The target is a bacterial DUF4286 family protein, or possibly one domain of it: MIINTTFHVAYEVEPDFKKWILNTYIPYANVDCGLSDPLFMRILADMEGGTGYAVQLKSASVEATEQWLECQQPVKLAEMSSIWADKVMYFTTIMEEVAP

The starting antibody Fv, with heavy (HC) and light (LC) chains each numbered sequentially, is: VH: EVKLHQSGAELVNPGASVKISCKAPGYTFNLYFMEWVKQRPGHGLEWIGEIDIGEGDTNYNEKFKDKATFTADTSSNTAYMQLSSLTSDDSAVYYCAKFPTSYWGQGTTVTVSS VL: DIELTQSPSSMYASLGERVTITCKASQDIGKLLNWFQQKPGKSPKTLIYHANKLVDGVPSRFSGSGSGQDYSLIISSLEFEDMGIYYCLQDLGGIDTFGGGTKLELK

Predicted structure:
């Protein structure tokens, strides 16, 4: 299963947010929570007032996905909100690979 | 546990250059934001700068912008810091790190001979 | 240019004492402050990130607090292995600054 979180990041906080994603969020998800194959992507579509980013993570099971969504991701998203408030908005989508 | 491995100690002449390597384990190296830190004997920590490994973007402490140059080789999972025009003030232990986690290199001692 | 003033520069404390180390920034840094411990001959180790978040594996006797310009590292009950030098680091705007350090020694 693939867990995709899209972030809309105000221009003035973008450098600090990018560093937080690379140095705090992704290592937490990958090393501490056991989610694999992290991708960090800039969304090239024009977004008003900021830049879009996506983080994709692979989950080994439904149980791991539920644990991330219910118990683990909220801890980090609360940290993010305490620093940047509404200057960073987010949305999470759960996806399944459709094999050729 | 993830650990950063740095190249060995260097003894160099004044005016020379050195290149310190920092090898990271794993396949997520392109997601690293690597930090470089200086510590002279008996002194505190000094931040030299950082590199976004994936995009190559760098930020340097103004004090070090003409002293240090950061590069990386994603095929070998290795970051580099080159120090140029060495003087005795450059004699120190140099660390690579990935903040805020405890991913620090073991340090590389550079000694600039008199 | 953000300066960090770390206090005290050195201190003695007894086992079991509550220890407080402070870090004052020259401007509001929005809780983008980290705390490190360095033992003699060793690389630094991260204790606290973003003012008050404890790194996994760090003992719960360590805590961080503060906002704006004023930040503190607290050791609730000092243990022998806590001896060393403590540093704060601010990370606002892509340019980092270390505090001057606090040497903590057994009384």
């Amino acid at each position: 299963m693939i867990i995709n979180t899209t972030f809309h990041v105000a221009y003035e906080v973008e450098p600090d947010f990018k560093k937080w994603i690379l140095n705090t969020y992704i290592p937490y998800a990958n090393v501490d929570c056991g989610l694999s194959d992290p991708l960090f992507m800039r969304i090239l579509a024009d977004m008003e007032g900021g830049t879009g980013y996506a983080v994709q993570l692979k989950s080994a099971s439904v149980e791991a996905t539920e644990q991330w969504l219910e118990c683990q991701q909220p801890v980090k998203l609360a940290e993010m909100s305490s620093i940047w408030a509404d200057k960073v908005m987010y949305f999470t989508t759960i996806m399944e690979e459709v094999a050729p | 546990e993830v650990k950063l491995h740095q190249s060995g100690a260097e003894l160099v002449n004044p005016g020379a250059s050195v290149k310190i390597s920092c090898k990271a384990p794993g396949y997520t190296f392109n997601l690293y934001f690597m930090e470089w830190v200086k510590q002279r004997p008996g002194h505190g920590l000094e931040w030299i700068g950082e590199i976004d490994i994936g995009e190559g973007d760098t930020n340097y402490n103004e004090k070090f912008k003409d002293k240090a140059t950061f590069t990386a080789d994603t095929s070998s999972n290795t970051a580099y810091m080159q120090l140029s025009s060495l003087t005795s003030d450059d004699s120190a232990v140099y660390y690579c790190a990935k903040f805020p986690t405890s991913y620090w290199g073991q340090g590389t001692t550079v000694t600039v001979s008199s | 240019d953000i300066e960090l003033t770390q206090s005290p520069s050195s201190m003695y404390a007894s086992l079991g004492e509550r220890v407080t180390i402070t870090c004052k920034a020259s401007q509001d840094i929005g809780k983008l402050l980290n705390w490190f411990q360095q033992k003699p001959g060793k690389s630094p180790k991260t204790l606290i990130y973003h003012a008050n978040k404890l790194v996994d594996g760090v003992p719960s006797r360590f805590s961080g607090s503060g906002s704006g310009q004023d930040y503190s590292l607290i050791i609730s009950s000092l243990e022998f292995e806590d001896m060393g030098i403590y540093y704060c680091l601010q990370d606002l705007g892509g340019i980092d600054t270390f505090g001057g350090g606090t040497k903590l020694e057994l009384k």

Every structure here, and every gain, loss or tie, is a computational estimate rather than a measurement.

The first round makes two replacements, HC P100S and LC G94T, in a design with no reliable pose from which to read contacts. The variant ranks higher and becomes the running best. LC Thr94 lies against target Pro15 and Asp16 and makes a backbone hydrogen bond to Asp16, while HC Ser100 only grazes target Asn23. Threonine may help by adding surface and restraining the loop, but neither replacement is tested alone.

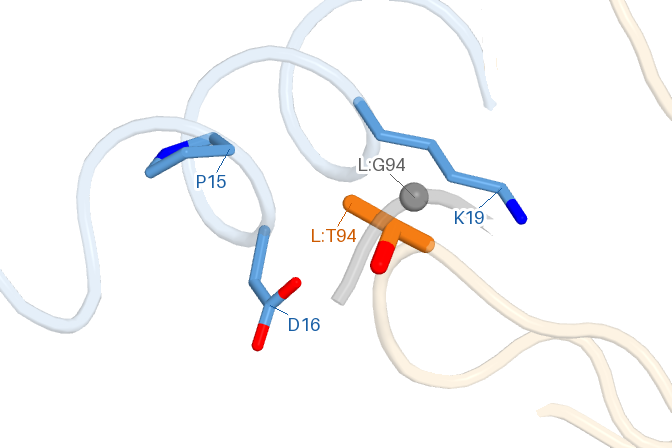
LC G94T beside target Pro15, Asp16 and Lys19, with the old side chain gray, the new one orange and target residues blue. Only one of the repeated predictions is pictured each time, with dashes for its possible hydrogen bonds; the text follows the consensus of the predictions, so the two can differ.

Round 2 combines LC G30R and LC D96H. Gly30 brushes target Glu79, and Asp96 forms a salt bridge with target Lys19. Predicted binding is much weaker, and both are dropped. No dependable pose remains. Removing a charge partner of Lys19 could contribute, as could the long, positive arginine.

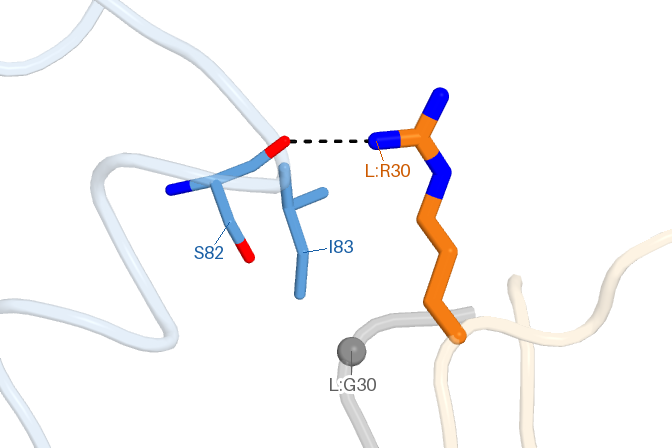
LC G30R with target Ser82 and Ile83.

Round 3 pairs LC G30H with LC Y49F. Gly30 has only its faint contact with target Glu79, while the framework residue Tyr49 hydrogen-bonds to target Asp32. The modelled interface improves, and both are kept. His30 rests on target Ser82 and Ile83, covering helical surface that glycine cannot reach. Phe49 loses the hydrogen bond, but LC Lys53 gains a salt bridge to Asp32. These gains apparently outweigh HC Tyr32 losing its hold on target Leu22, Asn23 and Pro27.

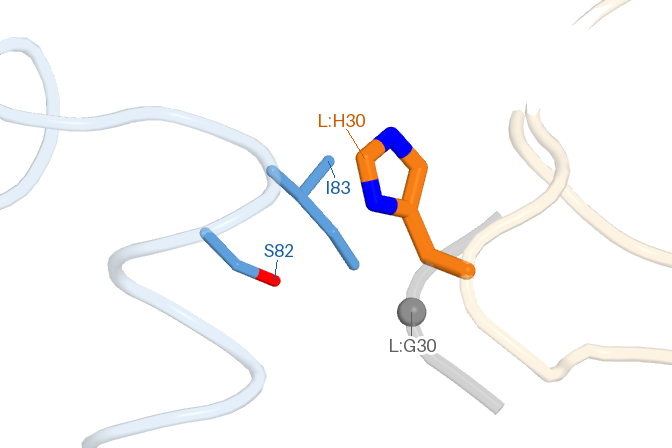
LC G30H with target Ser82 and Ile83.

Round 4 tries HC F33Y, HC E35D and LC L92I. Phe33 packs against target Lys19 and Leu22, Glu35 grazes target Asn23, and Leu92 sits on target Ile83. The ranking is essentially unchanged, so the running best stands. Tyr33 preserves the ring's contacts, Asp35 falls out of reach, and Ile92 only skims target Asp16 and Ile83. Retaining the aromatic packing may be why the set is tolerated.

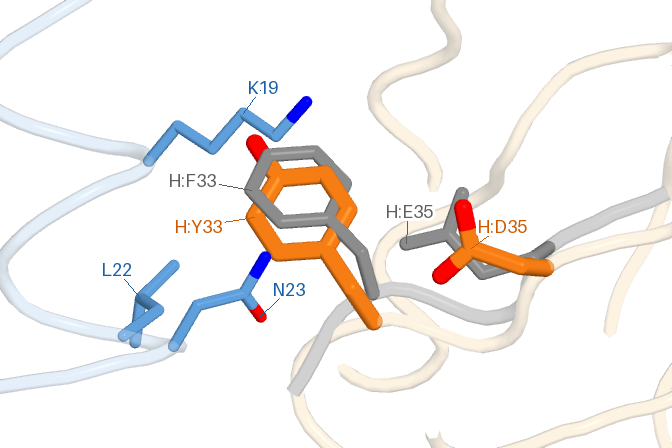
HC F33Y and E35D with target Lys19, Leu22 and Asn23.

In round 5, HC F33H replaces the ring on target Lys19 and Leu22, and LC T94P replaces the residue on target Pro15 and Asp16. The variant is a far poorer predicted binder and is discarded. Its pose is too uncertain to interpret. Histidine is more polar than phenylalanine or tyrosine, and proline restricts the backbone and lacks an amide hydrogen, so either could disturb its site.

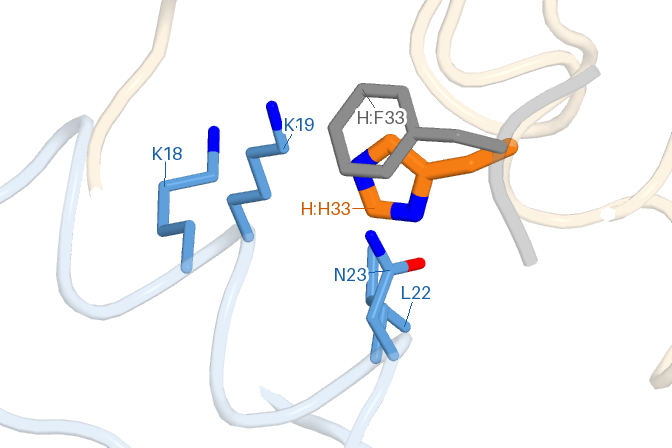
HC F33H, overlaid on the earlier design's pose, with target Lys18, Lys19, Leu22 and Asn23.

Round 6 makes only LC G93T, where glycine hydrogen-bonds through its backbone to target Lys19. This is predicted to stabilize the complex greatly, and it joins the running best. Thr93 keeps the bond and adds packing against target Asp16. The gain belongs to this one replacement, whose branched side chain probably supplies contact while limiting the flexibility of CDR-L3.

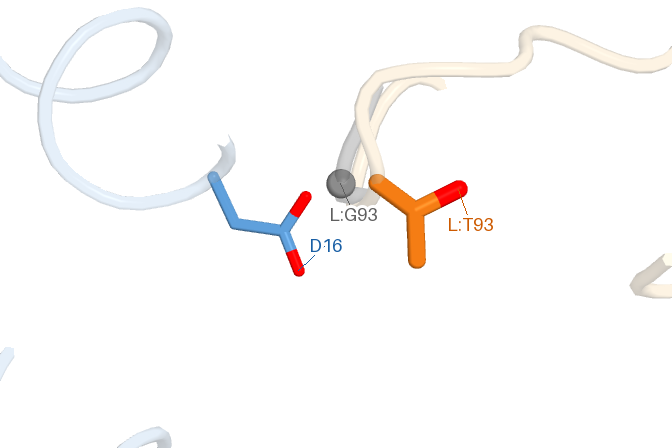
LC G93T with target Asp16.

Round 7 brings HC D52G, LC F49S and LC T93K. Asp52 and Phe49 lie at the fringes of target Leu22 and Asn23, respectively, while Thr93 contacts target Asp16 and Lys19. Predicted binding is stronger, and all three carry forward. Lys93 forms a salt bridge with Asp16 and retains the backbone bond, whereas Gly52 and Ser49 make no lasting contact. HC Leu31 now reaches target Pro38, LC Leu32 meets target Trp20, and LC His50 switches its hydrogen bond from target Thr24 to Glu79. Trimming two side chains may let the Fv settle differently, so the salt bridge cannot take sole credit.

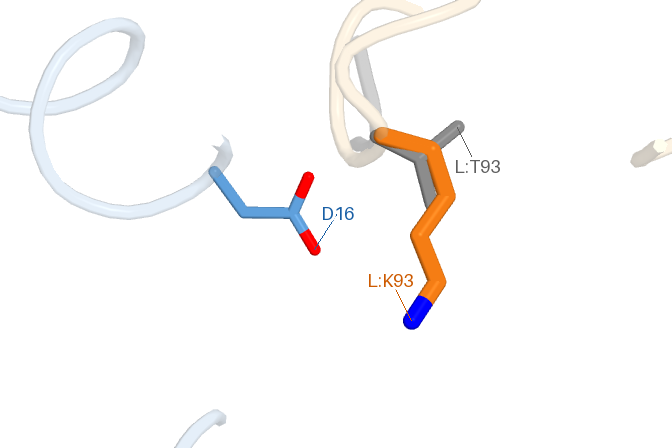
LC T93K with target Asp16.

Round 8 tests LC L32H and LC D96S, replacing the leucine on target Trp20 and the aspartate paired with target Lys19. The variant ranks about level and is not adopted. His32 hydrogen-bonds to target Trp20, Thr24 and Glu79, and Ser96 keeps a hydrogen bond to Lys19. LC His30 gains a bond to target Ser82, but LC His50 stops packing on Glu79. The new polar contacts may simply offset the lost salt bridge.

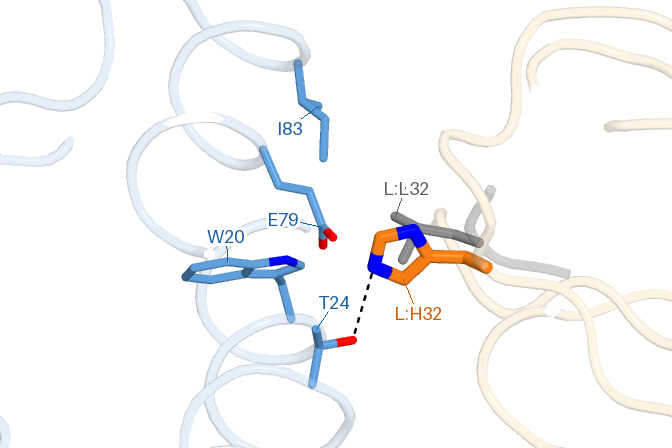
LC L32H with target Trp20, Thr24, Glu79 and Ile83.

Round 9 combines HC F29D, at a position with no steady target contact, and LC K93T, at the lysine bridging to target Asp16. The design ranks higher and becomes the running best. Thr93 retains just the backbone bond to target Lys19, and Asp29 stays off the target. Elsewhere, HC Glu55 gains a salt bridge to target Arg42, and LC His30 packs and hydrogen-bonds with target Ser82. The benefit seems indirect, and the salt bridge at LC 93 proves dispensable.

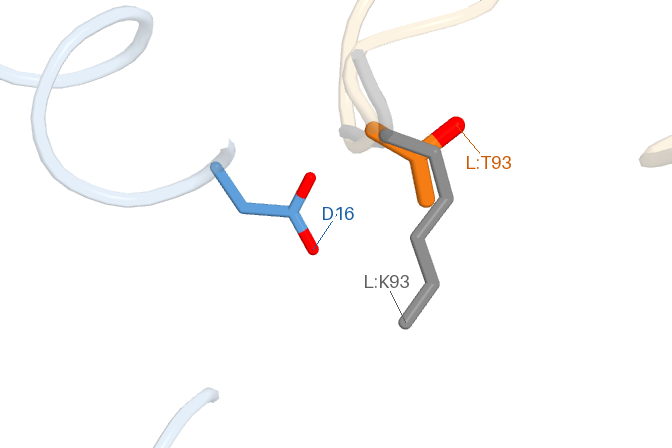
LC K93T with target Asp16.

Round 10 introduces HC L31V, HC Y32W and LC L32H. HC Leu31 covers target Leu22 and Pro38, HC Tyr32 grazes Leu22, and LC Leu32 lies on target Trp20. The modelled interface deteriorates, so none is kept. HC Trp32 packs on Leu22, but the shorter Val31 loses contact. LC His32 meets target Thr24 and Glu79, while LC His50 loses Glu79 and HC Glu50 stops packing on target Lys19. These losses likely outweigh the gains, which include HC Phe33 reaching target Asn23.

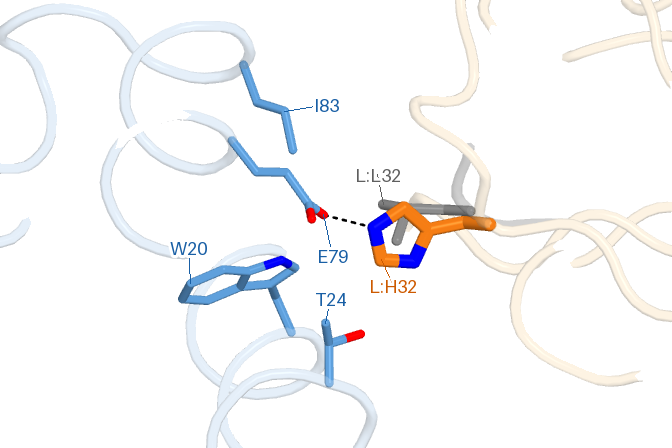
LC L32H with target Trp20, Thr24, Glu79 and Ile83.

Round 11 makes HC L31P, LC T93I and LC D96T. Leu31 spans target Leu22 and Pro38, while Thr93 and Asp96 both engage target Lys19. The set is predicted to destabilize the complex severely and is dropped. Pro31 reaches only Leu22, Ile93 packs on target Asp16 without the backbone bond to Lys19, and Thr96 trades the salt bridge for a hydrogen bond. LC His30 also leaves target Ser82. Since serine at LC 96 was tolerated in round 8, the accumulated losses are a likelier cause than the missing charge alone.

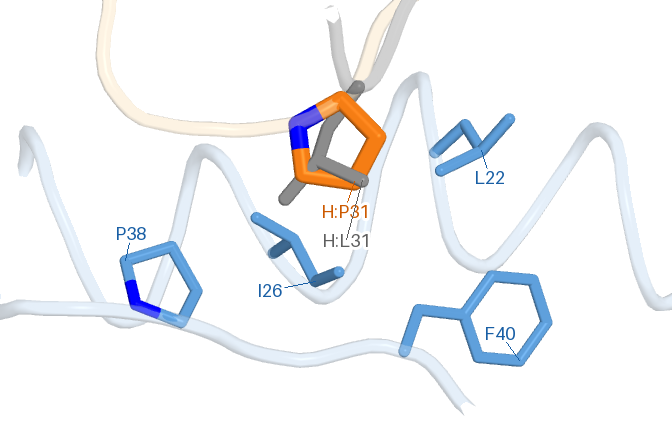
HC L31P with target Leu22, Ile26, Pro38 and Phe40.

In round 12, LC H30G removes the ring on target Ser82 and Ile83, and LC L32F replaces the leucine on target Trp20. The variant ranks far lower, leaving the running best in place. Phe32 contacts target Trp20, Glu79 and Ile83, but Gly30 merely brushes Glu79. Together with round 3, this suggests that the ring at LC 30 matters, although phenylalanine could carry its own cost.

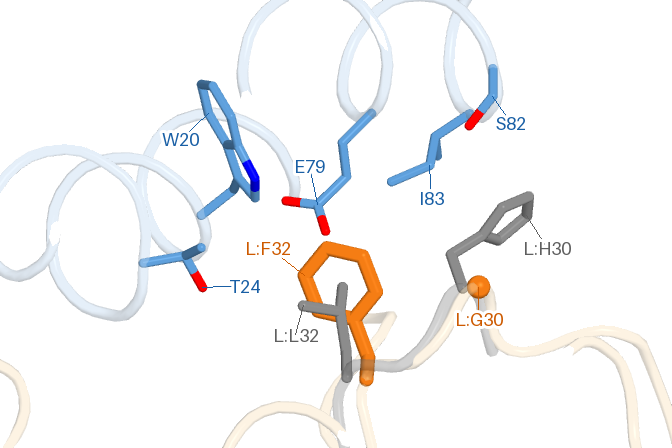
LC L32F and H30G with target Trp20, Thr24, Glu79, Ser82 and Ile83.

Round 13 tries LC H30Y alone, where histidine packs on target Ser82 and Ile83 and hydrogen-bonds to the serine. Predicted binding holds steady, and histidine stays. Tyr30 covers both residues without the hydrogen bond, suggesting that ring packing is the main requirement.

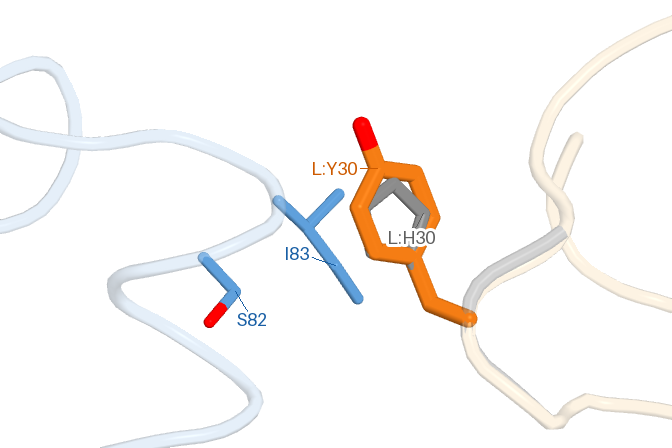
LC H30Y with target Ser82 and Ile83.

Round 14 pairs HC E50S with LC D91P. Glu50 packs and forms a salt bridge with target Lys19, while Asp91 skirts Lys19 and target Asn23. The ranking hardly moves, and neither is adopted. Ser50 makes only glancing contact and Pro91 none that lasts. LC Thr93 loses its bond to Lys19, and LC His50 loosens from target Lys76 and Glu79. However, HC Glu35 now bridges to Lys19, so one acidic residue may stand in for another.

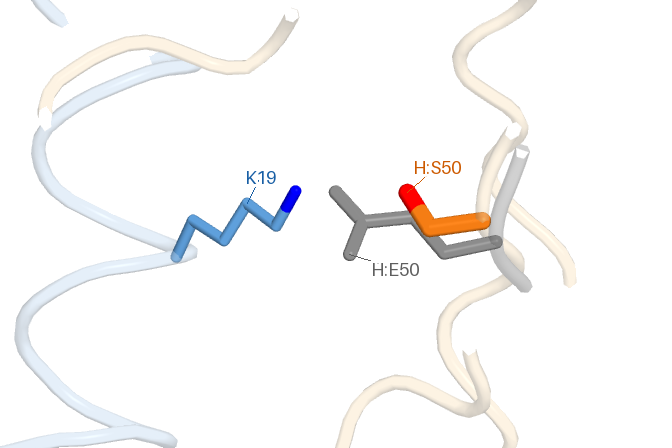
HC E50S with target Lys19.

Round 15 makes LC K53R, at the lysine that packs and pairs with target Asp32. The variant is an equally good predicted binder, and lysine is retained. Arginine reproduces both interactions, so either long, positive side chain appears suitable.

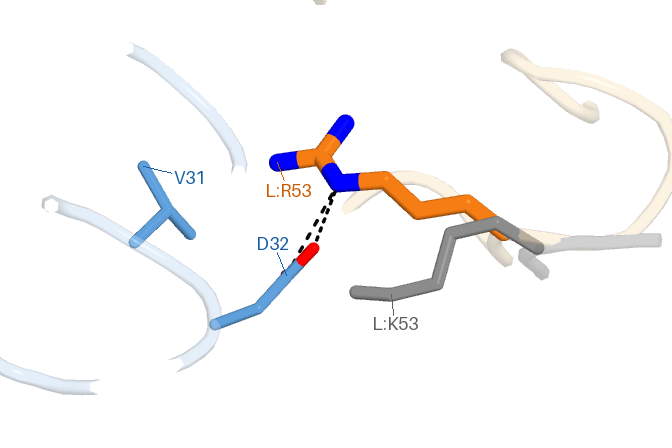
LC K53R with target Val31 and Asp32.

Round 16 combines LC T94M and LC I95D. Thr94 packs on target Pro15 and Asp16, with backbone bonds to Asp16 and target Lys19, which Ile95 lightly touches. Predicted binding is weaker, and both are dropped. Met94 keeps the backbone bonds and Pro15 but no longer packs on Asp16, and Asp95 makes no steady contact. Compact threonine may fit better, or the new charge may be poorly placed.

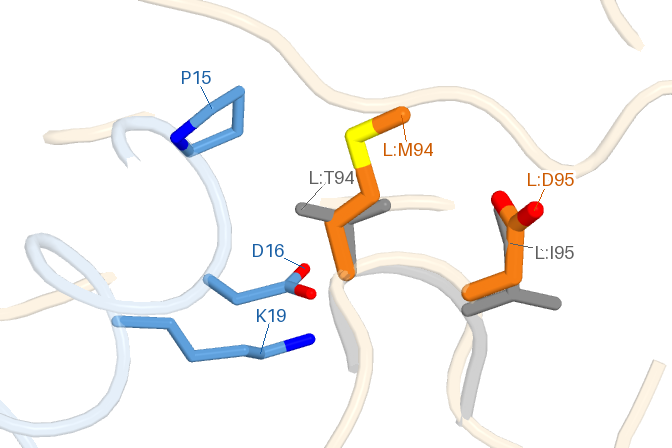
LC T94M and I95D with target Pro15, Asp16 and Lys19.

The overall best is the round 9 design, which ranks far higher than the start and has a confidently predicted interface. It carries HC F29D, D52G and P100S, and LC G30H, Y49S, G93T and G94T: VH: EVKLHQSGAELVNPGASVKISCKAPGYTDNLYFMEWVKQRPGHGLEWIGEIGIGEGDTNYNEKFKDKATFTADTSSNTAYMQLSSLTSDDSAVYYCAKFSTSYWGQGTTVTVSS VL: DIELTQSPSSMYASLGERVTITCKASQDIHKLLNWFQQKPGKSPKTLISHANKLVDGVPSRFSGSGSGQDYSLIISSLEFEDMGIYYCLQDLTTIDTFGGGTKLELK

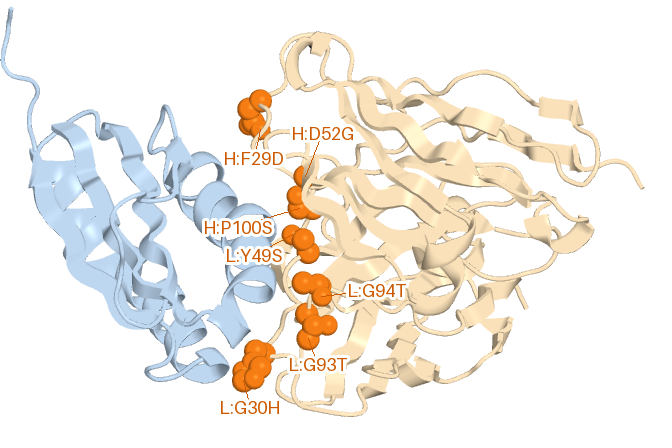
The final complex, with the target pale blue, the binder pale orange and side chains that differ from the start as orange spheres.

The predictions favor a binder centered on target Lys19, with acidic partners at HC 50 and LC 96, an aromatic ring at HC 33, and backbone hydrogen bonds from LC 93 and 94. Threonine suits both of those CDR-L3 positions, and at 93 it gives the clearest single gain. Around this center, the models favor leucines at HC 31, LC 32 and LC 92 against target Leu22 and Pro38, Trp20, and Ile83, respectively, plus histidine or tyrosine at LC 30 over target Ser82 and Ile83. Polar contacts complete the site: HC Glu55 and Asp57 face target Lys18, Glu55 also reaches target Arg42, LC His50 meets target Lys76 and Glu79, and lysine or arginine at LC 53 pairs with target Asp32.

The predictions disfavor designs with glycine or arginine at LC 30, valine or proline at HC 31, histidine at HC 33 or LC 96, or proline or methionine at LC 94, though each was tried only alongside other replacements. They also caution against weakening several contacts with Lys19 at once unless another partner takes over.